# Designing a minibinder against an Acidobacteriota STAS domain-containing protein

Target sequence: MGKSRRIMQKVRTPVLIQRLPARFNAGQVRAIMQELQPFLKADRPRVVFDLSQVEEMDAASVDMLLQCMSDASKRDGDVKLVSPSVRAMVILELTQLDRLFEIFESPEEASASFGGPFTASQTEDLLLGLPSASLGHLEAEQA

Starting binder sequence: RRRRRMEERMKIAKEFFLVLEEEKRKNPEAFEKFIKAMEEELKGEEPSEETLEFRRKYNVSPLRYYIERYRRLLEEARAA

In silico complex, binder last:
């Protein structure tokens, strides 16, 4: 008699770690949101935005962050922020988004904060959380 | 309870960023000085001579002055 029904076949979506571009503005927002749609429509989406390279934000980029949080919250998920650059942190404080989003120093800390009792053995994979191509691309592509 | 507070904060953030965009458009010189003061503070750089003069004149850092200014503008927009 198998008891495997108690393991998490069901599934949580993996933690998505998305690095935002240096010019995070209206010109980039639509493409980023299109890429995020499948993840935001999952059950309990877990999204992390890496702001370490962000040097420009505007009203469209702030609206994108709010829309992602709204979409994730409707499905009992969350959106977390990592490593805001100085410029990004200024905007977060001005808009009071620093009171809405949890902000972490590293993607590993943000991913771990989603924790769950069953996912301990899966958590290491989720902490590396990007699709393999995206993570490998970032580490290998640009020197 | 957490969701209701989150929804309220999302509404406030949207309202504030509209206030921020309007202030940037109407008062671009003051907005840029505020951005520079924020960057100075967050980077931990030595204060500029302009910042030191501001502190002597107003007894408050430019960063704290402009944060309070924008908080007041947000509160006024919400009351309307």
């Amino acid at each position: 008699m198998g008891k495997s029904r108690r393991i998490m076949q069901k599934v949580r979506t993996p933690v998505l770690i998305q690095r935002l571009p240096a010019r995070f503005n209206a010109g980039q927002v639509r493409a980023i949101m299109q890429e995020l749609q499948p993840f935001l429509k999952a059950d309990r989406p877990r999204v992390v935005f890496d702001l370490s390279q962000v040097e420009e934000m505007d009203a469209a980029s702030v609206d994108m962050l709010l829309q992602c949080m709204s979409d994730a919250s409707k499905r009992d998920g969350d959106v977390k922020l990592v490593s805001p650059s100085v410029r990004a942190m200024v905007i977060l404080e001005l808009t009071q988004l620093d009171r809405l989003f949890e902000i972490f120093e590293s993607p590993e800390e943000a991913s771990a904060s989603f924790g769950g009792p069953f996912t301990a053995s899966q958590t290491e994979d989720l902490l590396l959380g990007l699709p393999s191509a995206s993570l490998g691309h970032l580490e290998a592509e640009q020197a | 309870r957490r969701r209701r507070r989150m929804e309220e904060r999302m509404k406030i953030a949207k309202e504030f960023f509209l206030v921020l965009e309007e202030e940037k458009r109407k008062n671009p010189e003051a907005f840029e000085k505020f951005i520079k003061a924020m960057e100075e503070e967050l980077k931990g750089e030595e204060p500029s001579e302009e910042t030191l003069e501001f502190r002597r004149k107003y007894n408050v850092s430019p960063l704290r002055y402009y944060i309070e200014r924008y908080r007041r503008l947000l509160e006024e927009a919400r009351a309307a």

All structures and outcomes here are computed by a structural model, so they are plausible but have not been checked by experiment.

## R3N and L20I

In the binder's first helix, Arg3 forms a salt bridge with target Asp76, and Leu20 rests on target Leu94. Changing them to Asn and Ile leaves predicted binding about the same, and the starting design remains the running best. Asn3 only grazes target Ser73 and Lys74, while Ile20 keeps the Leu94 contact. The salt bridge appears dispensable.

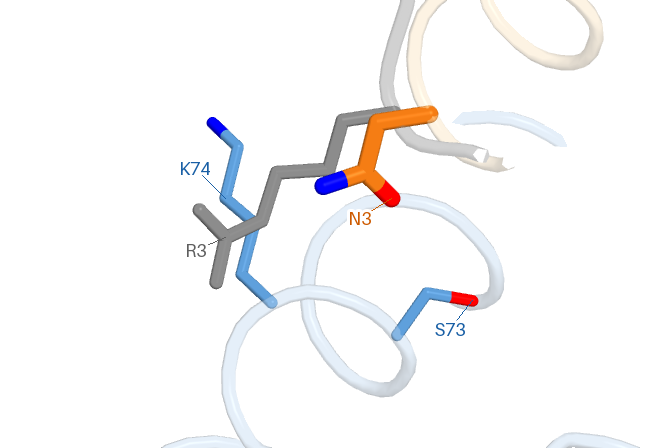
R3N beside target Ser73 and Lys74, with the old side chain gray, the new one orange and target residues blue. Each close-up shows one of several predicted models, with close polar atoms joined by dashes; only those that persist from model to model count as bonds in the text.

## R9N and E75A

Binder Arg9, in helix 1, brushes target Arg99 and Leu100, while Glu75, in helix 4, has no lasting target contact. The candidate is a better predicted binder and becomes the running best. Asn9 lies lightly against target Leu66 and Leu100, and Ala75 stays clear. The binder shifts, and its Arg64 gains a salt bridge to target Glu93. Removing a positive charge near Arg99 may help, though the two mutations cannot be separated.

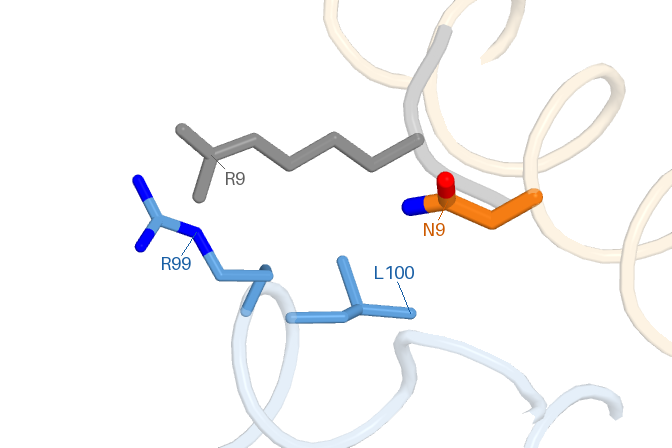
R9N with target Arg99 and Leu100.

## F17E and E39L

Binder Phe17, in helix 1, sits against target Met57, Asp58, Ala59, Val62 and Ile91. Glu39, in helix 2, pairs with target Arg87. The double mutation is computed to be strongly unfavorable and is dropped. The model finds no reliable bound arrangement. A carboxylate probably suits this largely nonpolar patch badly, and the Arg87 salt bridge is removed as well.

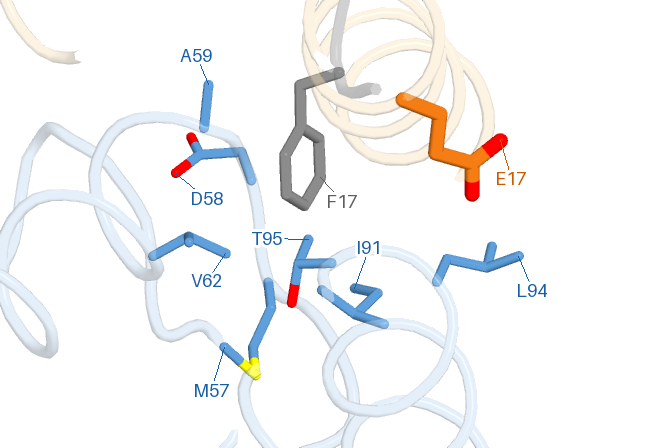
F17E among target Met57, Asp58, Ala59, Val62 and Ile91.

## N9R and A80Q

This candidate restores Arg in place of binder Asn9, which skims target Leu66 and Leu100, and changes the terminal Ala80, which has no steady contact. It is a poorer predicted binder and is not kept. Arg9 leans on Leu100, Gln80 stays free, and the bridge from binder Arg64 to target Glu93 disappears. This again suggests, without isolating it, that Arg is less suitable at position 9.

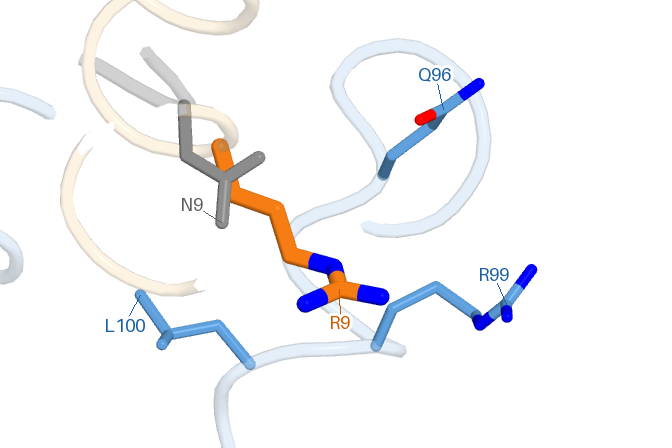
N9R near target Gln96, Arg99 and Leu100.

## I12N and L42K

Binder Ile12 lies against Gln96 in a target loop, and Leu42, in helix 2, against target Val86. Making both polar is computed to be favorable, giving a new running best. Asn12 only brushes target Thr95 and Gln96, and Lys42 hardly reaches Val86, so the contacts do not explain the gain. Both sites may be exposed enough to prefer polar side chains.

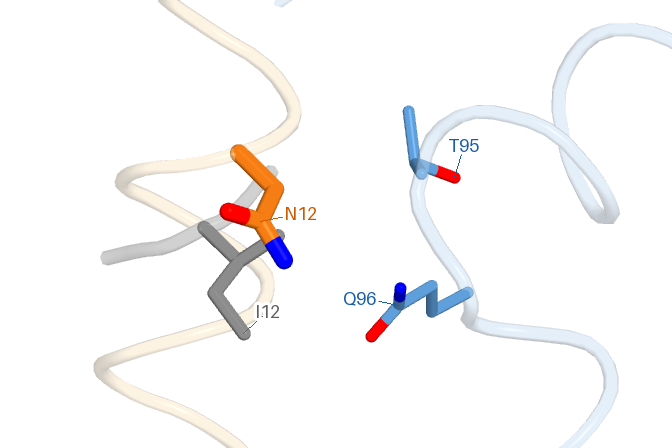
I12N beside target Thr95 and Gln96.

## R5W, M6V and F16I

In binder helix 1, Arg5 hydrogen-bonds to the backbone of target Arg99, Met6 covers target Met69, Ser70 and Leu100, and Phe16 meets target Ile91, Leu94 and Thr95. The result is a poorer predicted binder, so the running best stands. In a shifted pose, Trp5 loses the hydrogen bond, Val6 reaches only Met69, and Ile16 lies on target Thr95 and Gln96. Shorter, β-branched residues at 6 and 16 may cover less surface and support the helix less well.

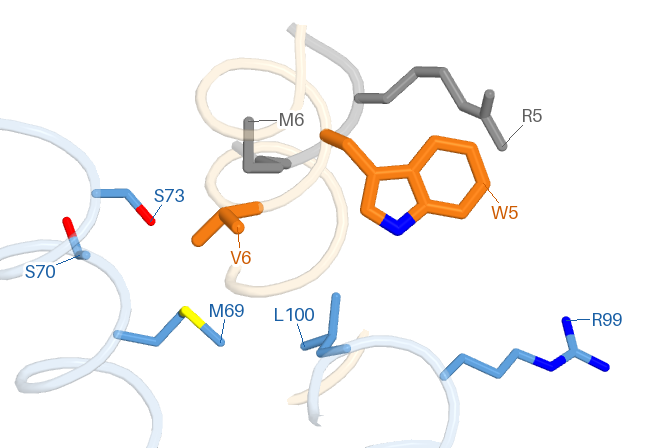
M6V and R5W with target Met69, Ser70, Ser73, Arg99 and Leu100.

## M38Y and K42F

In binder helix 2, Met38 nestles against target Val86, Arg87 and Val90, while Lys42 grazes Val86. Aromatic residues at both sites are computed to be unfavorable and are discarded. Tyr38 contacts target Val86, Met89 and Val90 and hydrogen-bonds to Glu93, and Phe42 rests on Val86. However, the binder moves and its helix 1 contacts rearrange, so the rings may be too bulky for the previous fit.

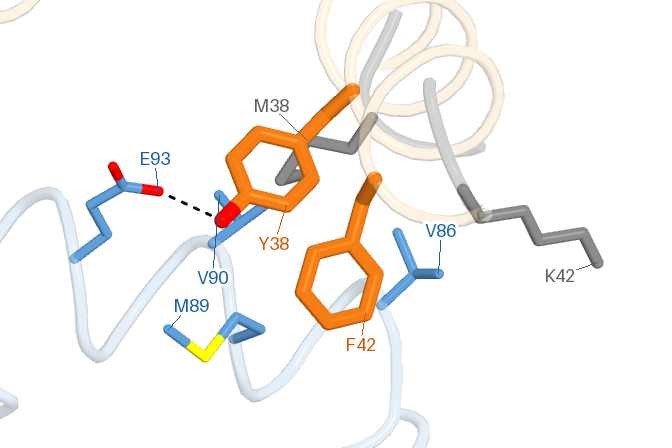
M38Y and K42F against target Val86, Met89, Val90 and Glu93.

## M6S, M38Q and R64V

Binder Met6 covers target Met69, Ser70 and Leu100, Met38 covers target Val86, Arg87 and Val90, and Arg64 pairs with target Glu93. This candidate is a far poorer predicted binder and is set aside. The model cannot place it with confidence. Making two nonpolar contacts polar while removing a salt bridge probably costs too much at once.

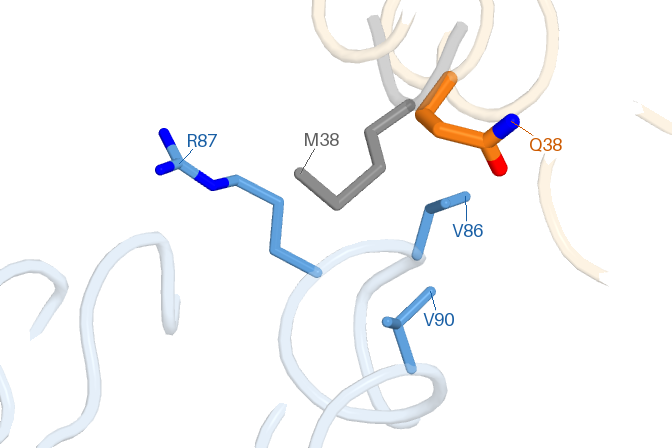
M38Q with target Val86, Arg87 and Val90.

## I35W, M38A and K42L

Along binder helix 2, Ile35 brushes target Arg87, Met38 lies on target Val86, Arg87 and Val90, and Lys42 skims Val86. The three mutations are computed to be unfavorable and are not retained. Trp35 spreads over target Arg87, Val90 and Ile91, and Leu42 over Val86, Met89 and Val90, but Ala38 hardly reaches Val90. Binder Leu63 and Ile67 lose Val90, and Arg71 loses its bridge to target Glu93. Larger neighbors apparently do not make up for these losses.

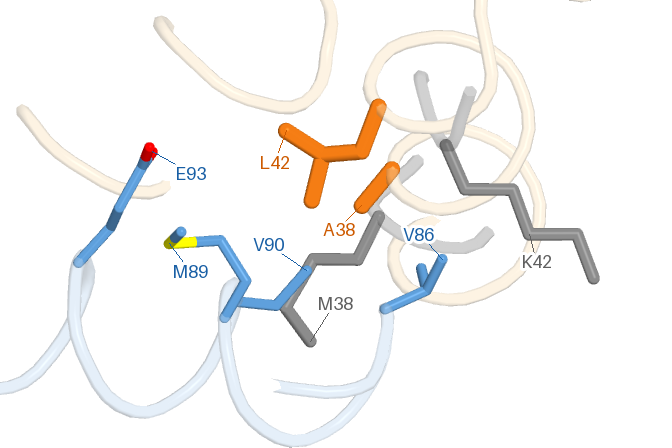
K42L and M38A with target Val86, Met89, Val90 and Glu93.

## F17L and R71A

Binder Phe17 occupies the patch around target Ala59, Val62 and Ile91, and Arg71, in helix 4, pairs with target Glu93. Substituting Leu and Ala yields a much poorer predicted binder, which is dropped. No dependable pose emerges. Leu is nonpolar but may be too small to replace the ring, although the missing salt bridge could also matter.

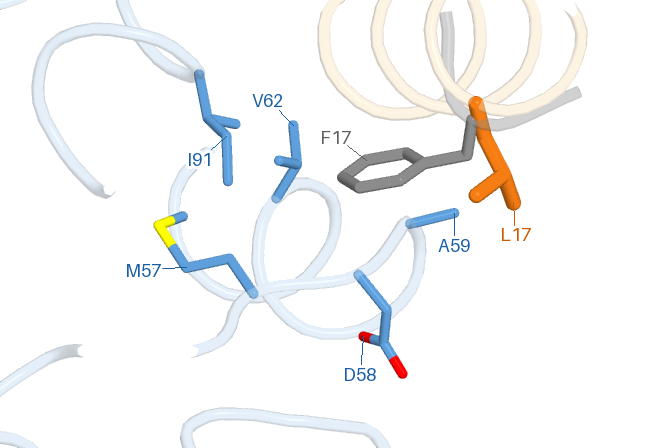
F17L among target Met57, Asp58, Ala59, Val62 and Ile91.

## M10Y and L74R

Binder Met10, in helix 1, rests on target Leu66, and Leu74, in helix 4, grazes target Leu94. The pair is computed to be unfavorable, leaving the running best unchanged. Tyr10 reaches target Leu66, Ser70 and Leu100, but Arg74 makes no lasting contact and binder Arg71 loses its bridge to target Glu93. A rigid ring may fit less well than flexible Met, even while touching more residues.

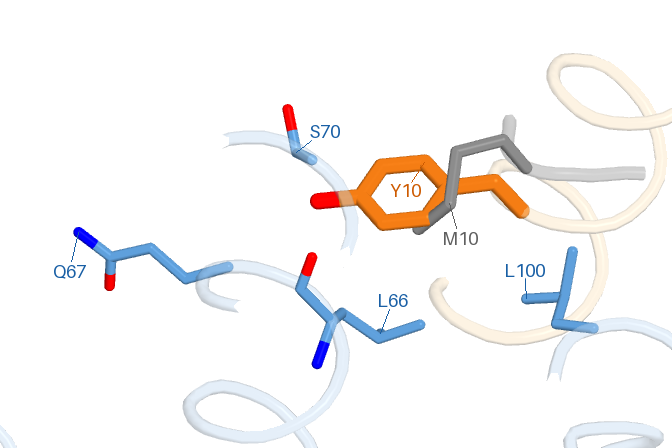
M10Y with target Leu66, Gln67, Ser70 and Leu100.

## K11L, A13S and F16R

In binder helix 1, Lys11 has no steady target contact, Ala13 touches target Val62 and Thr95, and Phe16 meets target Ile91, Leu94 and Thr95. This candidate is a far better predicted binder and takes over as the running best.

Leu11 stays out of the interface. Ser13 hydrogen-bonds to the backbone of target Thr95 and Gln96 and lies against Leu97. Arg16 hydrogen-bonds to the backbone of target Leu94 and rests along Thr95 and Gln96. The pose shifts, with binder Met10 taking over target Met69 and Ser70 as Met6 moves to Ser73. A target helix ends here, probably leaving backbone groups free for partners that Ala and Phe cannot supply. No single mutation can be credited.

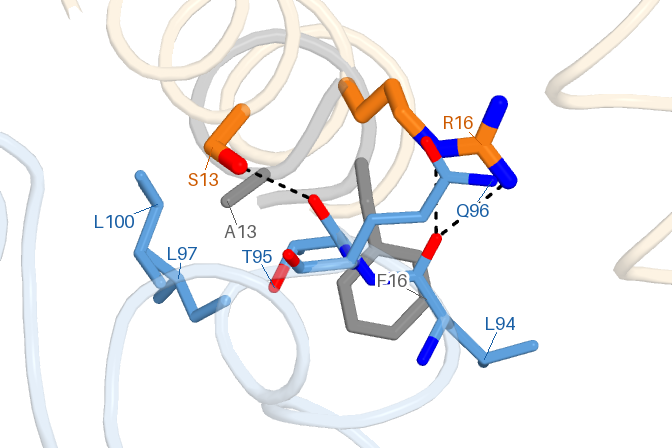
F16R and A13S along target Leu94, Thr95, Gln96, Leu97 and Leu100.

## R16T and F31R

Binder Arg16 bonds to the backbone of target Leu94, and Phe31, in helix 2, touches target Val90. Replacing them is computed to be highly unfavorable, and both are kept as they were. The candidate has no trustworthy pose. Thr is probably too short to make the same hydrogen bond, and Arg31 brings a charge to a nonpolar contact.

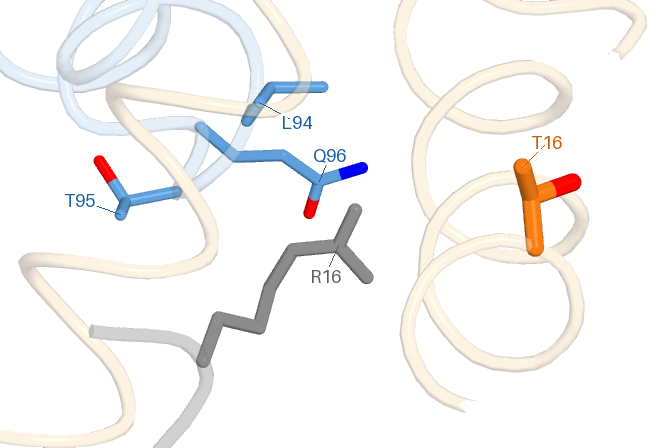
R16T beside target Leu94, Thr95 and Gln96.

## F17M, F34S and E39K

Binder Phe17 contacts target Asp58, Ala59, Val62, Ile91 and Thr95. In helix 2, Phe34 covers target Val90 and Leu94, and Glu39 touches target Val86. The candidate, a far poorer predicted binder, is rejected. Met17 misses Ile91, Ser34 loses its contacts, and Lys39 stays on Val86. Binder Ser13 loses its bond to target Gln96, and binder Glu21 comes close to the like-charged Asp58. Removing both rings likely weakens the nonpolar center of the interface.

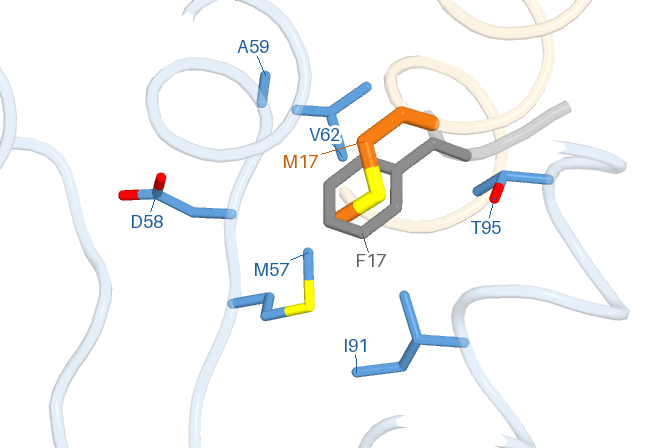
F17M among target Met57, Asp58, Ala59, Val62, Ile91 and Thr95.

## E39M and K43R

Late in binder helix 2, Glu39 touches target Val86, while Lys43 has no steady partner. These mutations are computed to be favorable and join the running best. Met39 spans target Val86 and Arg87, Arg43 reaches Val86, and binder Ile35 gains target Ile91. The long side chains may together cover this surface more fully. The earlier Leu39 came with F17E, so it says little about nonpolar residues here.

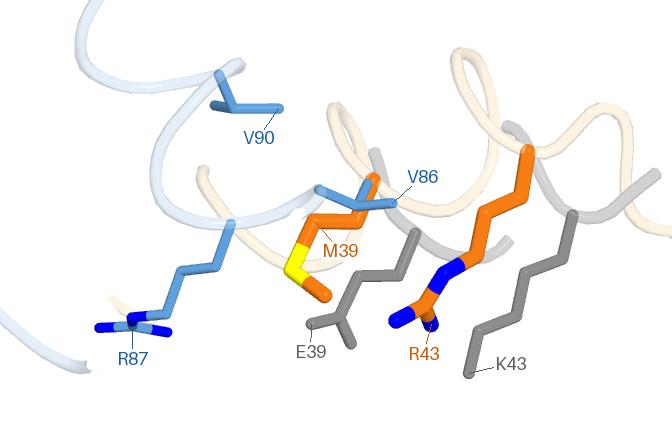
E39M and K43R with target Val86, Arg87 and Val90.

## M10F and N59L

Binder Met10 lies across target Leu66, Met69, Ser70 and Leu100, and Asn59, in a binder loop, has no steady contact. The changes make a much poorer predicted binder and are not adopted. Phe10 touches the same residues and Leu59 stays clear, but binder Ser13 and Tyr70 lose hydrogen bonds to the backbone of target Gln96 and Leu94, respectively. The ring may disturb the fit farther along, though an effect on the binder's loop is also possible.

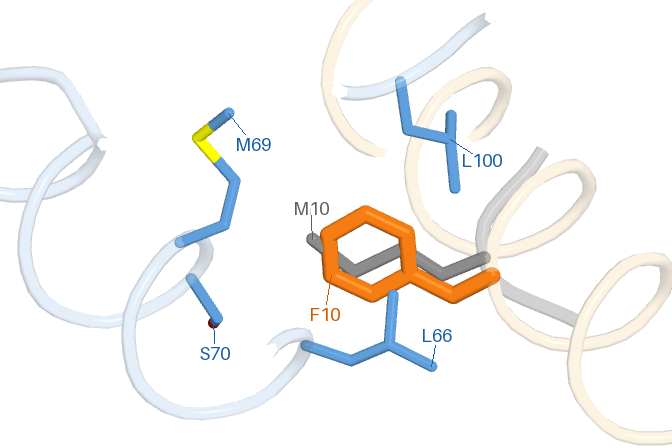
M10F against target Leu66, Met69, Ser70 and Leu100.

## M6R and F31Y

Binder Met6 now rests only on target Ser73, and Phe31 skims target Arg87 and Ile91. The mutations are computed to be roughly neutral, so the running best stays. Arg6 grazes target Ser73 and Leu100, and Tyr31 keeps the same light contacts. Both positions seem peripheral in this pose.

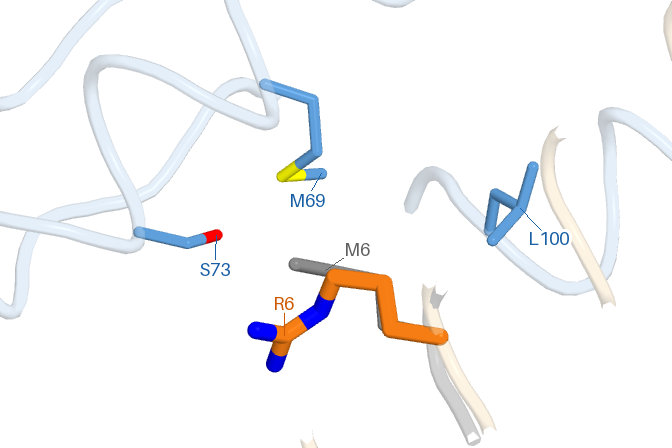
M6R near target Met69, Ser73 and Leu100.

## The final design

The best design overall is the E39M and K43R candidate, which also carries R9N, K11L, I12N, A13S, F16R, L42K and E75A. It is a far better predicted binder than the start, and its interface is modelled with confidence.

Final binder sequence: RRRRRMEENMLNSKERFLVLEEEKRKNPEAFEKFIKAMMEEKRGEEPSEETLEFRRKYNVSPLRYYIERYRRLLAEARAA

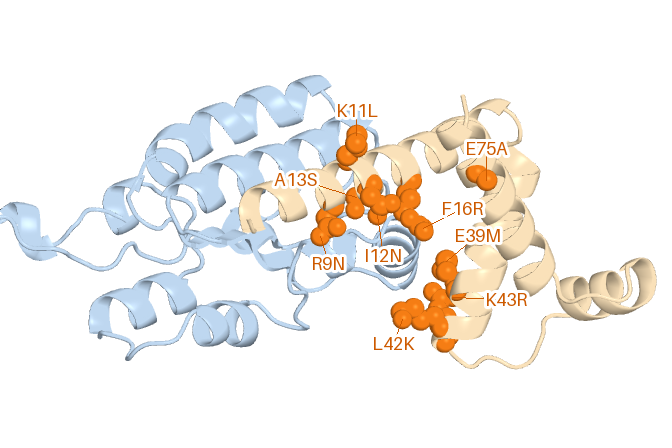
The final complex, with the target pale blue, the binder pale orange and side chains that differ from the start as orange spheres.

## What the target wants from a binder

The predictions favor nonpolar anchors in binder helix 1: Phe17 against target Ala59, Val62 and Ile91, and flexible Met10 across target Leu66, Met69 and Leu100. They also favor hydrogen-bonding side chains at the target's Leu94 to Gln96 backbone, supplied by binder Ser13, Arg16 and Tyr70.

In binder helix 2, the preferred design has nonpolar Phe34, Ile35, Met38 and Met39 over the face from target Val86 to Leu94. Its salt bridges join binder Lys14, Lys24, Glu32 and Lys42 to target Asp63, Glu56, Arg87 and Glu93, respectively.

The predictions argue against replacing binder Phe17 or Met38, placing a ring at position 10, or using short side chains at 16 or 34. Every candidate changes several residues, so these preferences are inferred from combinations.